# Antibody Fv design against a bacterial toxin

The target is the toxin component of a bacterial toxin-antitoxin system: MEFEFDSNKSAINKTKHGIDFIEAQKLWTDVNRIEISARTEDEARFLVIAKIADKHWSGVITYRNDKIRIISVRRSRNEEVKIYES

The starting Fv, numbered sequentially along each chain (H: heavy, L: light; unprefixed residues are the target's): VH: QVQLVQSGAEVKKPGSSVKVSCKASGGTSKILAISWVRQAPGQGLEWMGWIIFALGTTNYAQKFQGRVIITADESSNTAYMELNSLKSEDTAVYYCAKLMLVPIYGGGLTLNGVLDIWGQGTMVTVSS VL: DIVLTQTPLSLPVSLGDQASISCRSSQSVSPINPHTGVHWYLQKPGQSPKLLIYKISNRFSGVPDRFSGSGSGTDFTLKISRVEAEDLGVYFCSQADLGMRATFGAGTKLELK

Predicted starting complex, target first:
């Protein structure tokens, strides 16, 4: 499993949401993570809902060049937690 | 065991609308997402659209964009499909089907296009 | 849009025969993207479709092991090792794009000679 991302966006994400895209790779260690199609107009994007420790995180990703491209990561919204816990 | 129970058969005139219901019952798990698929007499299966209940998001096949409205009432575990401006070509059996969470190799679950439980179907006949 | 081409459209068999149904896709199934795959359904006369195989080769719960799926890239196959009377009906392959927008093949009618 290989990841890619924009390093500047990763740094901004850390400042804004308290997690960078290196730390966010821990979402893929959650065997209970849920991946859902998010947006399909231009580039297919997926919402990944997973836990790191006791906190739910939601990441937006795409699949490029046989890699996972991380676009953004934030704390999960209540409806996203409900999907994960359902 | 989850079952999807659809509303009864309908006979409609061209230009009118139909709204078909699909209620999930009998299981302990809430339904995450429902797809609608139709089948004209003697024909194959044609996907119409889906809804994700908790998010309220929908996606419609291009052919039905502007004519189909898919909604859900999460509290009653019921999905609805409304098809407007009916034509004789819309005569078909309309199915609702549950979108399945599918395991990913190496862990995780994905919601993709797999339909594991289907309703009994609702015949909609459009004739003058 | 994904186009799925099933062959044959009609497959006459005797009970006990091996049957093989082909599904060819206009869009390759990626081994890396977990959201892609080809699925198989059976619709018996007068019934709703039922899931048989999901993501190429996984048998759904309760599906007998005489059913198997295989394939990669754009070419996928459903095999029945020994056809039984309960297997008669129309088989559909299906593939969803990355937005979960499904396409179905035209169907293959498995019927007695």
């Amino acid at each position: 499993m290989e990841f890619e991302f924009d390093s500047n966006k990763s740094a901004i994400n850390k400042t804004k949401h308290g997690i960078d895209f290196i730390e966010a790779q821990k979402l893929w260690t959650d065997v209970n993570r849920i991946e859902i199609s998010a947006r399909t107009e231009d580039e297919a994007r997926f919402l990944v809902i997973a836990k790191i420790a006791d906190k739910h995180w939601s990441g937006v990703i795409t699949y490029r060049n046989d890699k996972i491209r991380i676009i953004s990561v934030r704390r999960s919204r209540n409806e996203e937690v409900k999907i994960y816990e359902s | 065991q989850v079952q999807l129970v659809q509303s009864g058969a309908e006979v409609k005139k061209p230009g009118s609308s139909v709204k078909v219901s699909c209620k999930a019952s009998g299981g302990t798990s809430k339904i995450l997402a429902i797809s609608w698929v139709r089948q004209a007499p003697g024909q194959g299966l044609e996907w119409m659209g889906w809804i994700i209940f908790a998010l309220g998001t929908t996606n419609y096949a291009q052919k039905f964009q502007g004519r189909v409205i898919i909604t859900a009432d999460e509290s009653s575990n019921t999905a609805y499909m409304e098809l407007n401006s009916l034509k004789s070509e819309d005569t078909a059996v309309y199915y609702c089907a549950k979108l399945m969470l599918v395991p990913i190799y190496g862990g995780g679950l994905t919601l993709n296009g797999v339909l594991d439980i289907w309703g009994q179907g609702t015949m909609v006949t459009v004739s003058s | 849009d994904i186009v799925l081409t099933q062959t044959p459209l009609s497959l006459p068999v005797s009970l006990g025969d091996q049957a093989s149904i082909s599904c060819r896709s206009s869009q390759s199934v990626s081994p890396i993207n977990p959201h892609t795959g080809v699925h198989w359904y059976l619709q018996k006369p007068g019934q709703s479709p039922k899931l048989l195989i999901y993501k190429i080769s996984n048998r759904f719960s309760g599906v007998p092991d005489r059913f198997s799926g295989s394939g990669s890239g754009t070419d996928f196959t459903l095999k029945i090792s020994r056809v039984e009377a309960e297997d008669l009906g129309v088989y559909f392959c299906s593939q969803a794009d990355l937005g979960m927008r499904a396409t179905f093949g035209a169907g293959t009618k498995l019927e007695l000679k």

All structures and binding effects described here are computed predictions, not measurements.

1. The mutant H:I104L, H:G108L, L:N33D underperforms the starting design by a wide margin in silico. It adopts a different pose, in which H:Leu108 lies against Glu35 and the glycine's main-chain hydrogen bond with Val31 is gone. Position H:104 lets go of Glu35, and L:33 of Tyr63. With the pose altered, no single replacement can be blamed.

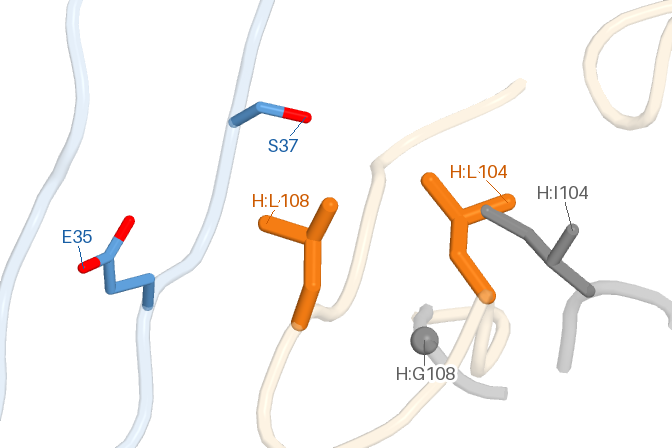
H:G108L and H:I104L near Glu35 and Ser37, with the old binder superposed on the new pose (old side chains gray, new orange, target residues blue). Here and below, any dashes link polar atoms that lie close in one sampled model; the text counts only contacts that most of the models share.

2. Combining H:L55F, H:G107N and L:G99S gives a mutant that outperforms the start in silico and becomes the working design. In CDR-H2, H:Phe55 keeps the leucine's contacts with Glu79 and Ile83 and also reaches Leu47 and Glu80, suggesting room for a broad ring. H:Asn107 retains the main-chain bond to Arg33, while its side chain adds hydrogen bonds to Arg33 and the Trp28 backbone and packs against Val31. L:Ser99 hydrogen-bonds to Thr40. Any of these could contribute.

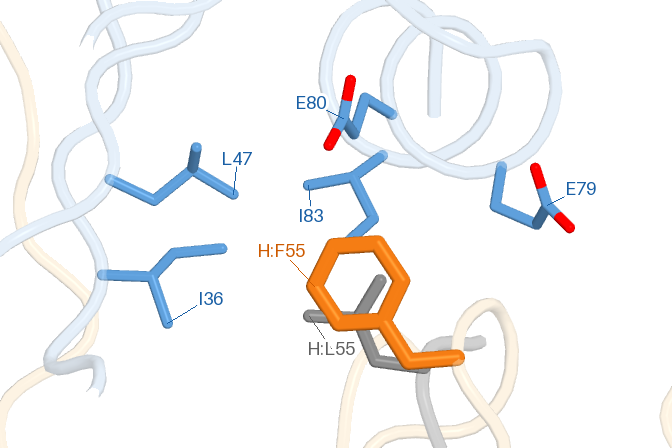
H:L55F with Ile36, Leu47, Glu79, Glu80 and Ile83.

3. With H:L32F and H:I52T, the mutant heavily underperforms the working design in silico. H:Leu32 had rested on Ile83, and H:Ile52 had grazed Ile36 and Ile83. No reliable pose emerges, so crowding by the ring or loss of nonpolar surface is only conjecture.

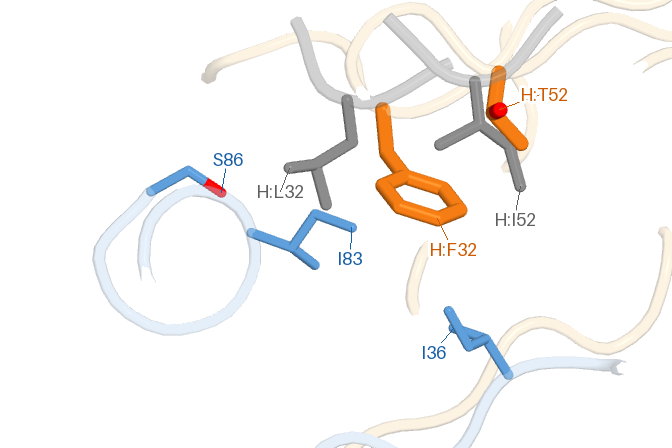
H:L32F and H:I52T with Ile36, Ile83 and Ser86.

4. The pair H:L109K and H:L111R also underperforms severely in silico. These CDR-H3 leucines had paired their backbones with Arg33 and Glu35, like neighbouring strands, and H:Leu111 had covered Ile36. The complex is no longer credibly placed, perhaps because long, charged side chains sit poorly beside the target's isoleucines.

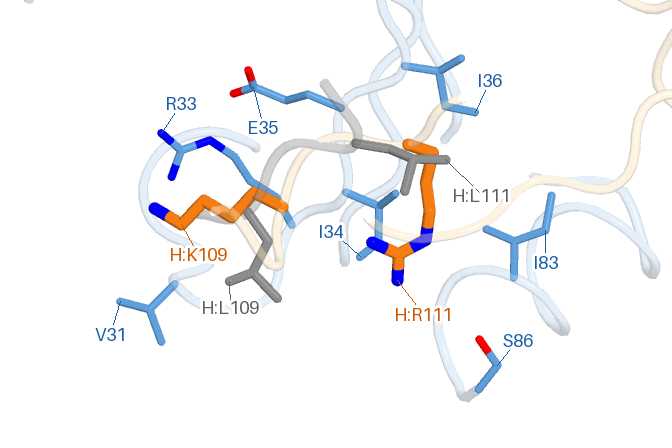
H:L109K and H:L111R with Arg33, Ile34, Glu35 and Ile36.

5. Next come H:G108L and L:I32V, which together underperform greatly in silico. No dependable pose shows what becomes of the H:Gly108 bond to Val31 or the L:Ile32 contact with Asp66. H:G108L recurs from mutant 1, hinting that the loop needs glycine's small size or backbone freedom.

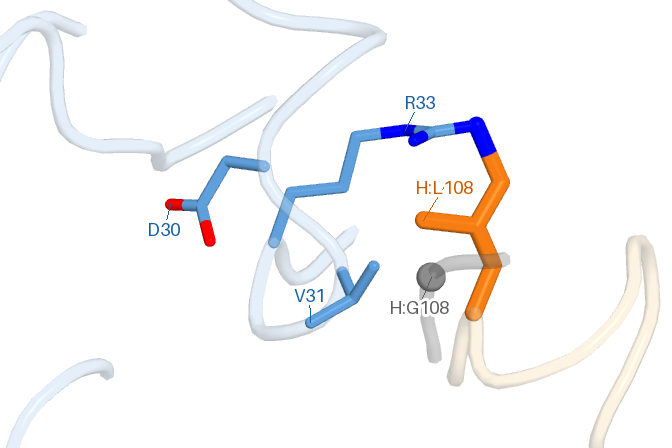
H:G108L with Asp30, Val31 and Arg33.

6. The mutant carrying H:L32T and H:I52S underperforms by a long way in silico. Small polar residues replace the aliphatic pair facing Ile83, and the pose is again uncertain. Mutant 3 also put a hydroxyl at H:52, so lost hydrophobicity there could explain both results, though H:32 changes each time too.

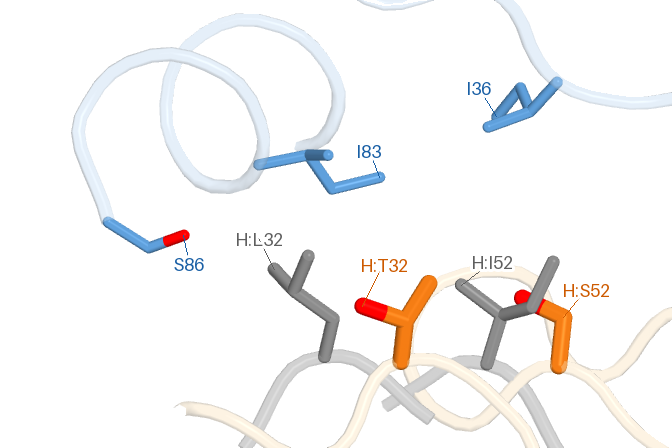
H:L32T and H:I52S with Ile36, Ile83 and Ser86.

7. With H:N107T and H:L109Y, the mutant outperforms the working design in silico and takes its place. H:Thr107 reproduces the asparagine's interactions with Trp28, Val31 and Arg33 using a more compact side chain. H:Tyr109 preserves the backbone pairing with Arg33 and Glu35 and adds packing against Asn32. That added surface is a plausible source of the gain, although the replacements are not separated.

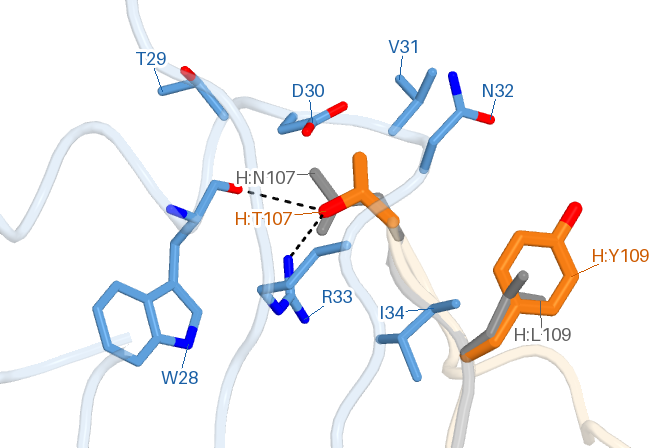
H:N107T and H:L109Y with Trp28, Val31, Asn32 and Arg33.

8. Introducing H:T107S and L:N33I yields a mutant that underperforms in silico. H:Ser107 still engages Val31 and Arg33 but loses the bond to the Trp28 backbone; threonine's methyl may help aim the hydroxyl. L:Ile33 touches Tyr63 as asparagine did, and a bond gained from H:Thr110 to the Glu35 backbone evidently does not compensate.

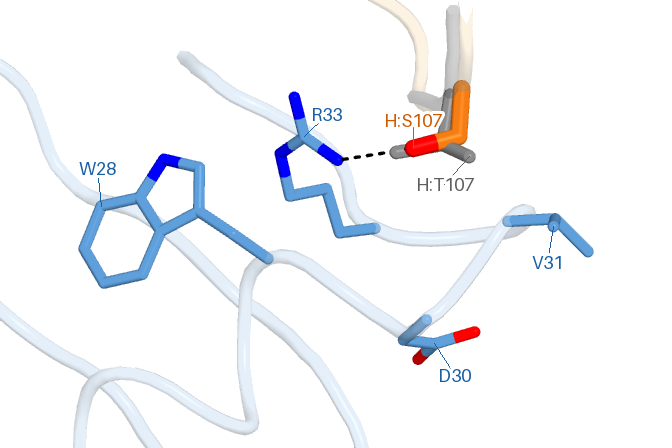
H:T107S with Trp28, Asp30, Val31 and Arg33.

9. The mutant H:G113Q, L:S99N outperforms the working design in silico, and both replacements are carried forward. Position H:113 makes no persistent target contact before or after. L:Ser99, by now only brushing Ser37, gives way to an asparagine that skims Ser37 through Thr40. Elsewhere, H:Phe55 and L:His35 gain packing on Ile36. The local contacts explain little, so the benefit may be indirect.

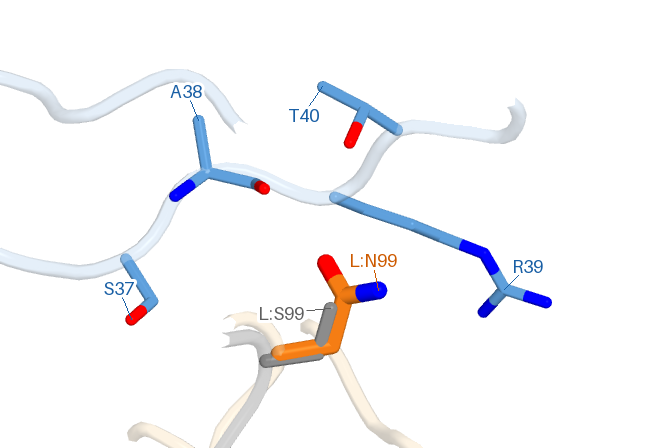
L:S99N with Ser37, Ala38, Arg39 and Thr40.

10. Together, H:I104E and H:T107V underperform in silico. H:Glu104 abandons the isoleucine's contact with Glu35, possibly through like-charge repulsion. H:Val107 has threonine's shape without its hydroxyl: it packs along Thr29 to Val31 and keeps the main-chain bond to Arg33, but forfeits the side-chain hydrogen bonds. H:Thr110 gains contact with Glu35, while the H:Phe55 contact with Ile36 and the salt bridge from framework H:Glu74 to Lys82 disappear.

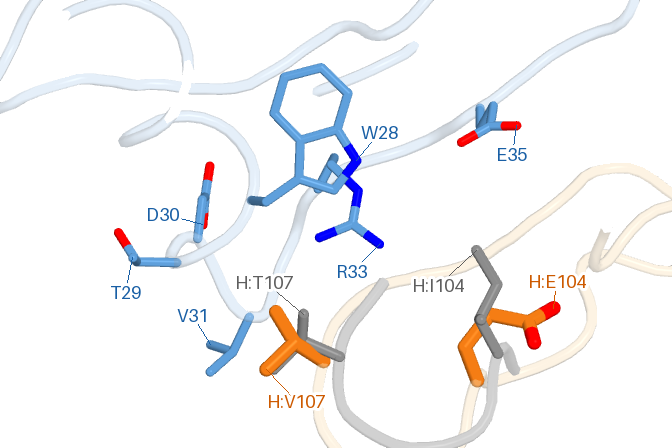
H:I104E and H:T107V with Trp28, Val31, Arg33 and Glu35.

11. For H:G108A, H:L111Y and L:N33V, the result is a mutant that underperforms drastically in silico. The original residues engaged Val31, Glu35 with Ile36, and Tyr63, respectively; now no trustworthy pose is found. Even a methyl may be too much at H:108, but a bulky tyrosine against Ile36 is also suspect.

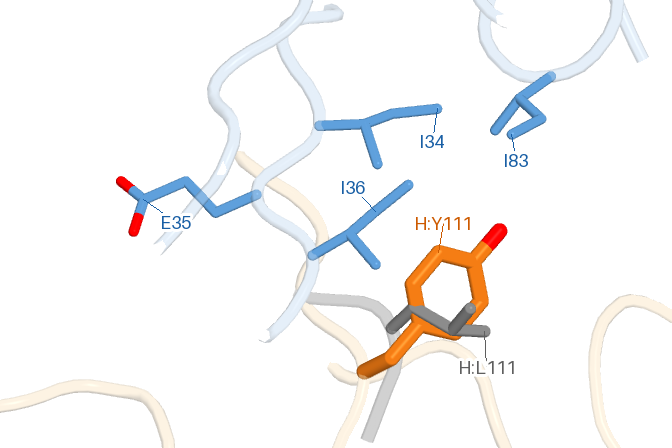
H:L111Y with Ile34, Glu35, Ile36 and Ile83.

12. The mutant with H:F55I and L:P34V underperforms sharply in silico. H:Ile55 reaches only Glu79 and Ile83, as the original leucine did, giving up Ile36, Leu47 and Glu80, and neighbouring H:Ala54 leaves Ile83. L:Val34 merely grazes Glu35 and the Tyr63 ring that proline lay against. This supports the value of phenylalanine's reach, though losing the rigid proline may matter too.

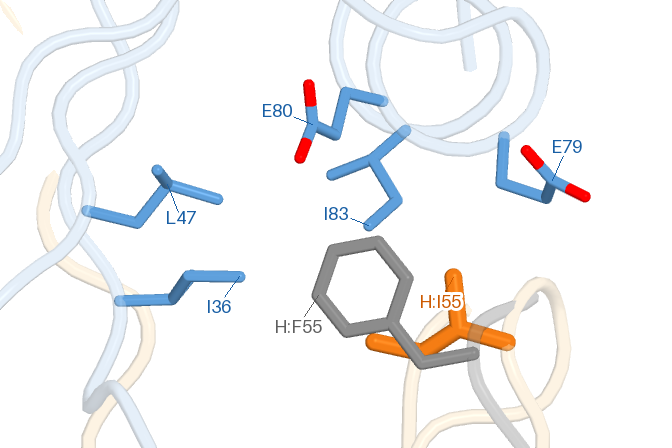
H:F55I with Ile36, Leu47, Glu79, Glu80 and Ile83.

13. Bringing in H:L101F, H:T107Y and H:L111D produces a mutant that underperforms badly in silico. The pose shifts, and H:101 moves from Ile34 to Ile36. H:Tyr107 lies on Arg33 and Glu35 with none of threonine's hydrogen bonds, presumably too large for its niche. H:Asp111 keeps the leucine's contacts and adds bonds to Ser37. New packing appears elsewhere, but the Lys82 salt bridge, the H:Ile104 contact with Glu35 and the L:Leu98 backbone bond to Ser37 are lost.

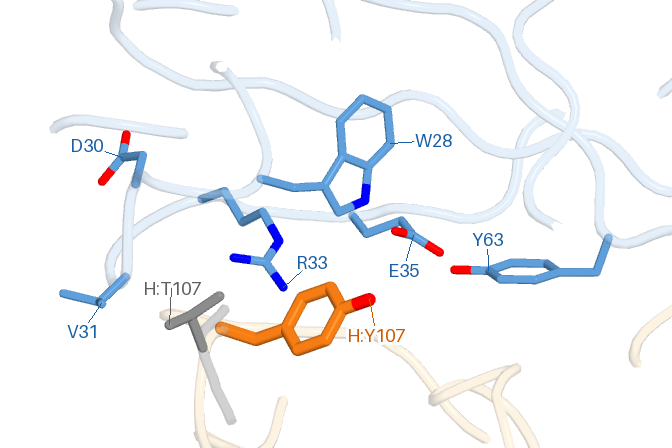
H:T107Y with Trp28, Val31, Arg33 and Glu35.

14. With H:A54H and L:I32K, the mutant performs on a par with the working design in silico and is not adopted. H:His54 adds Lys82 to the alanine's contact with Ile83. L:Lys32 touches Asp66 as isoleucine did, without forming a salt bridge. Both positions seem tolerant, unless opposing effects cancel.

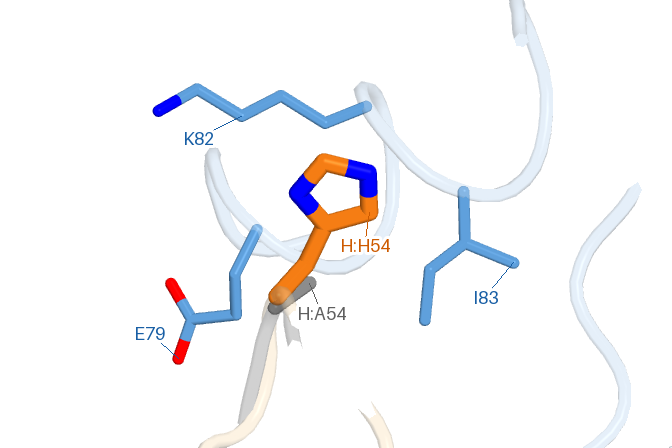
H:A54H with Glu79, Lys82 and Ile83.

15. The combination H:A54V, H:Y109Q and L:P34L strongly underperforms in silico. H:Val54 adds Glu79 to its Ile83 contact, and H:Thr110 gains Glu35. H:Gln109, however, keeps only the backbone pairing and loses Asn32, while L:Leu34 and L:Asn33 fall away from Tyr63. The H:Thr107 bond to Trp28 and the Lys82 salt bridge also break. As in mutant 12, removing the proline may loosen CDR-L1.

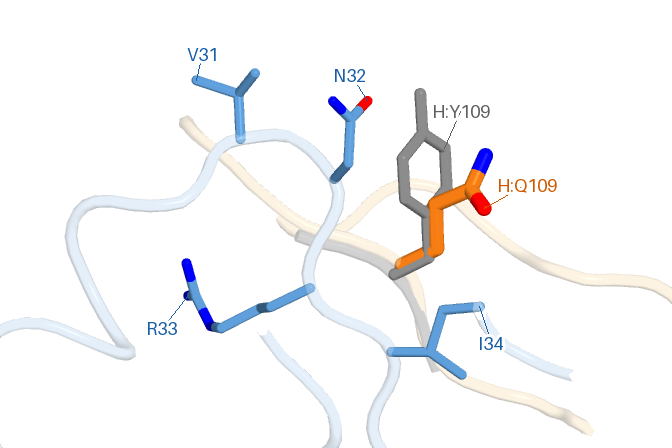
H:Y109Q with Val31, Asn32, Arg33 and Ile34.

The best design overall is mutant 9, which far outperforms the start in silico and has a confidently predicted interface. Relative to the start it carries H:L55F, H:G107T, H:L109Y, H:G113Q and L:G99N.

Its sequence is: VH: QVQLVQSGAEVKKPGSSVKVSCKASGGTSKILAISWVRQAPGQGLEWMGWIIFAFGTTNYAQKFQGRVIITADESSNTAYMELNSLKSEDTAVYYCAKLMLVPIYGTGYTLNQVLDIWGQGTMVTVSS VL: DIVLTQTPLSLPVSLGDQASISCRSSQSVSPINPHTGVHWYLQKPGQSPKLLIYKISNRFSGVPDRFSGSGSGTDFTLKISRVEAEDLGVYFCSQADLNMRATFGAGTKLELK

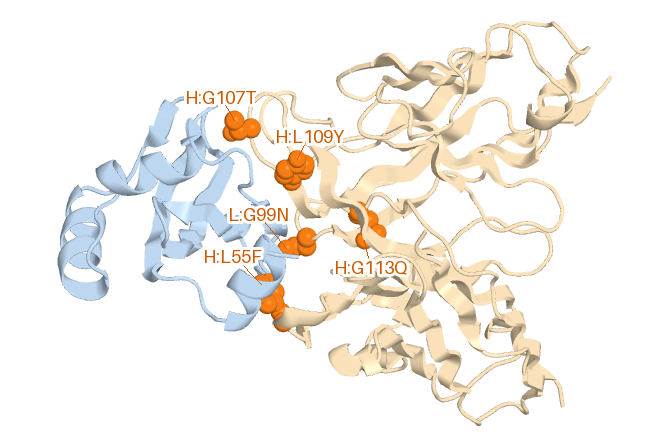
The whole final complex, with the target pale blue, the binder pale orange and side chains that differ from the start as orange spheres.

For this target, the predictions favor a CDR-H3 whose backbone pairs with Val31, Arg33 and Glu35. Along it, they prefer glycine at H:108, a compact hydrogen-bonding residue such as threonine at H:107 for Trp28 and Arg33, tyrosine at H:109 against Asn32, and aliphatic residues at H:101, H:104 and H:111 over Ile34, Glu35 and Ile36.

Around Ile83 they favor nonpolar side chains: phenylalanine at H:55, spanning to Ile36 and Leu47, with H:Leu32 and H:Ile52 retained and H:Glu74 pairing with Lys82 nearby. On the light chain, the favored arrangement keeps L:Pro34 on Tyr63, L:His35 hydrogen-bonded to Glu35, and L:Leu98 and L:Met100 against Phe46 and Ser37, respectively.

The predictions disfavor any side chain at H:108, charge at H:104, H:109 or H:111, a bulky or purely nonpolar residue at H:107, small polar residues at H:52, and loss of the H:55 ring or L:34 proline. Every mutant combines replacements, so each preference for an individual position remains an inference.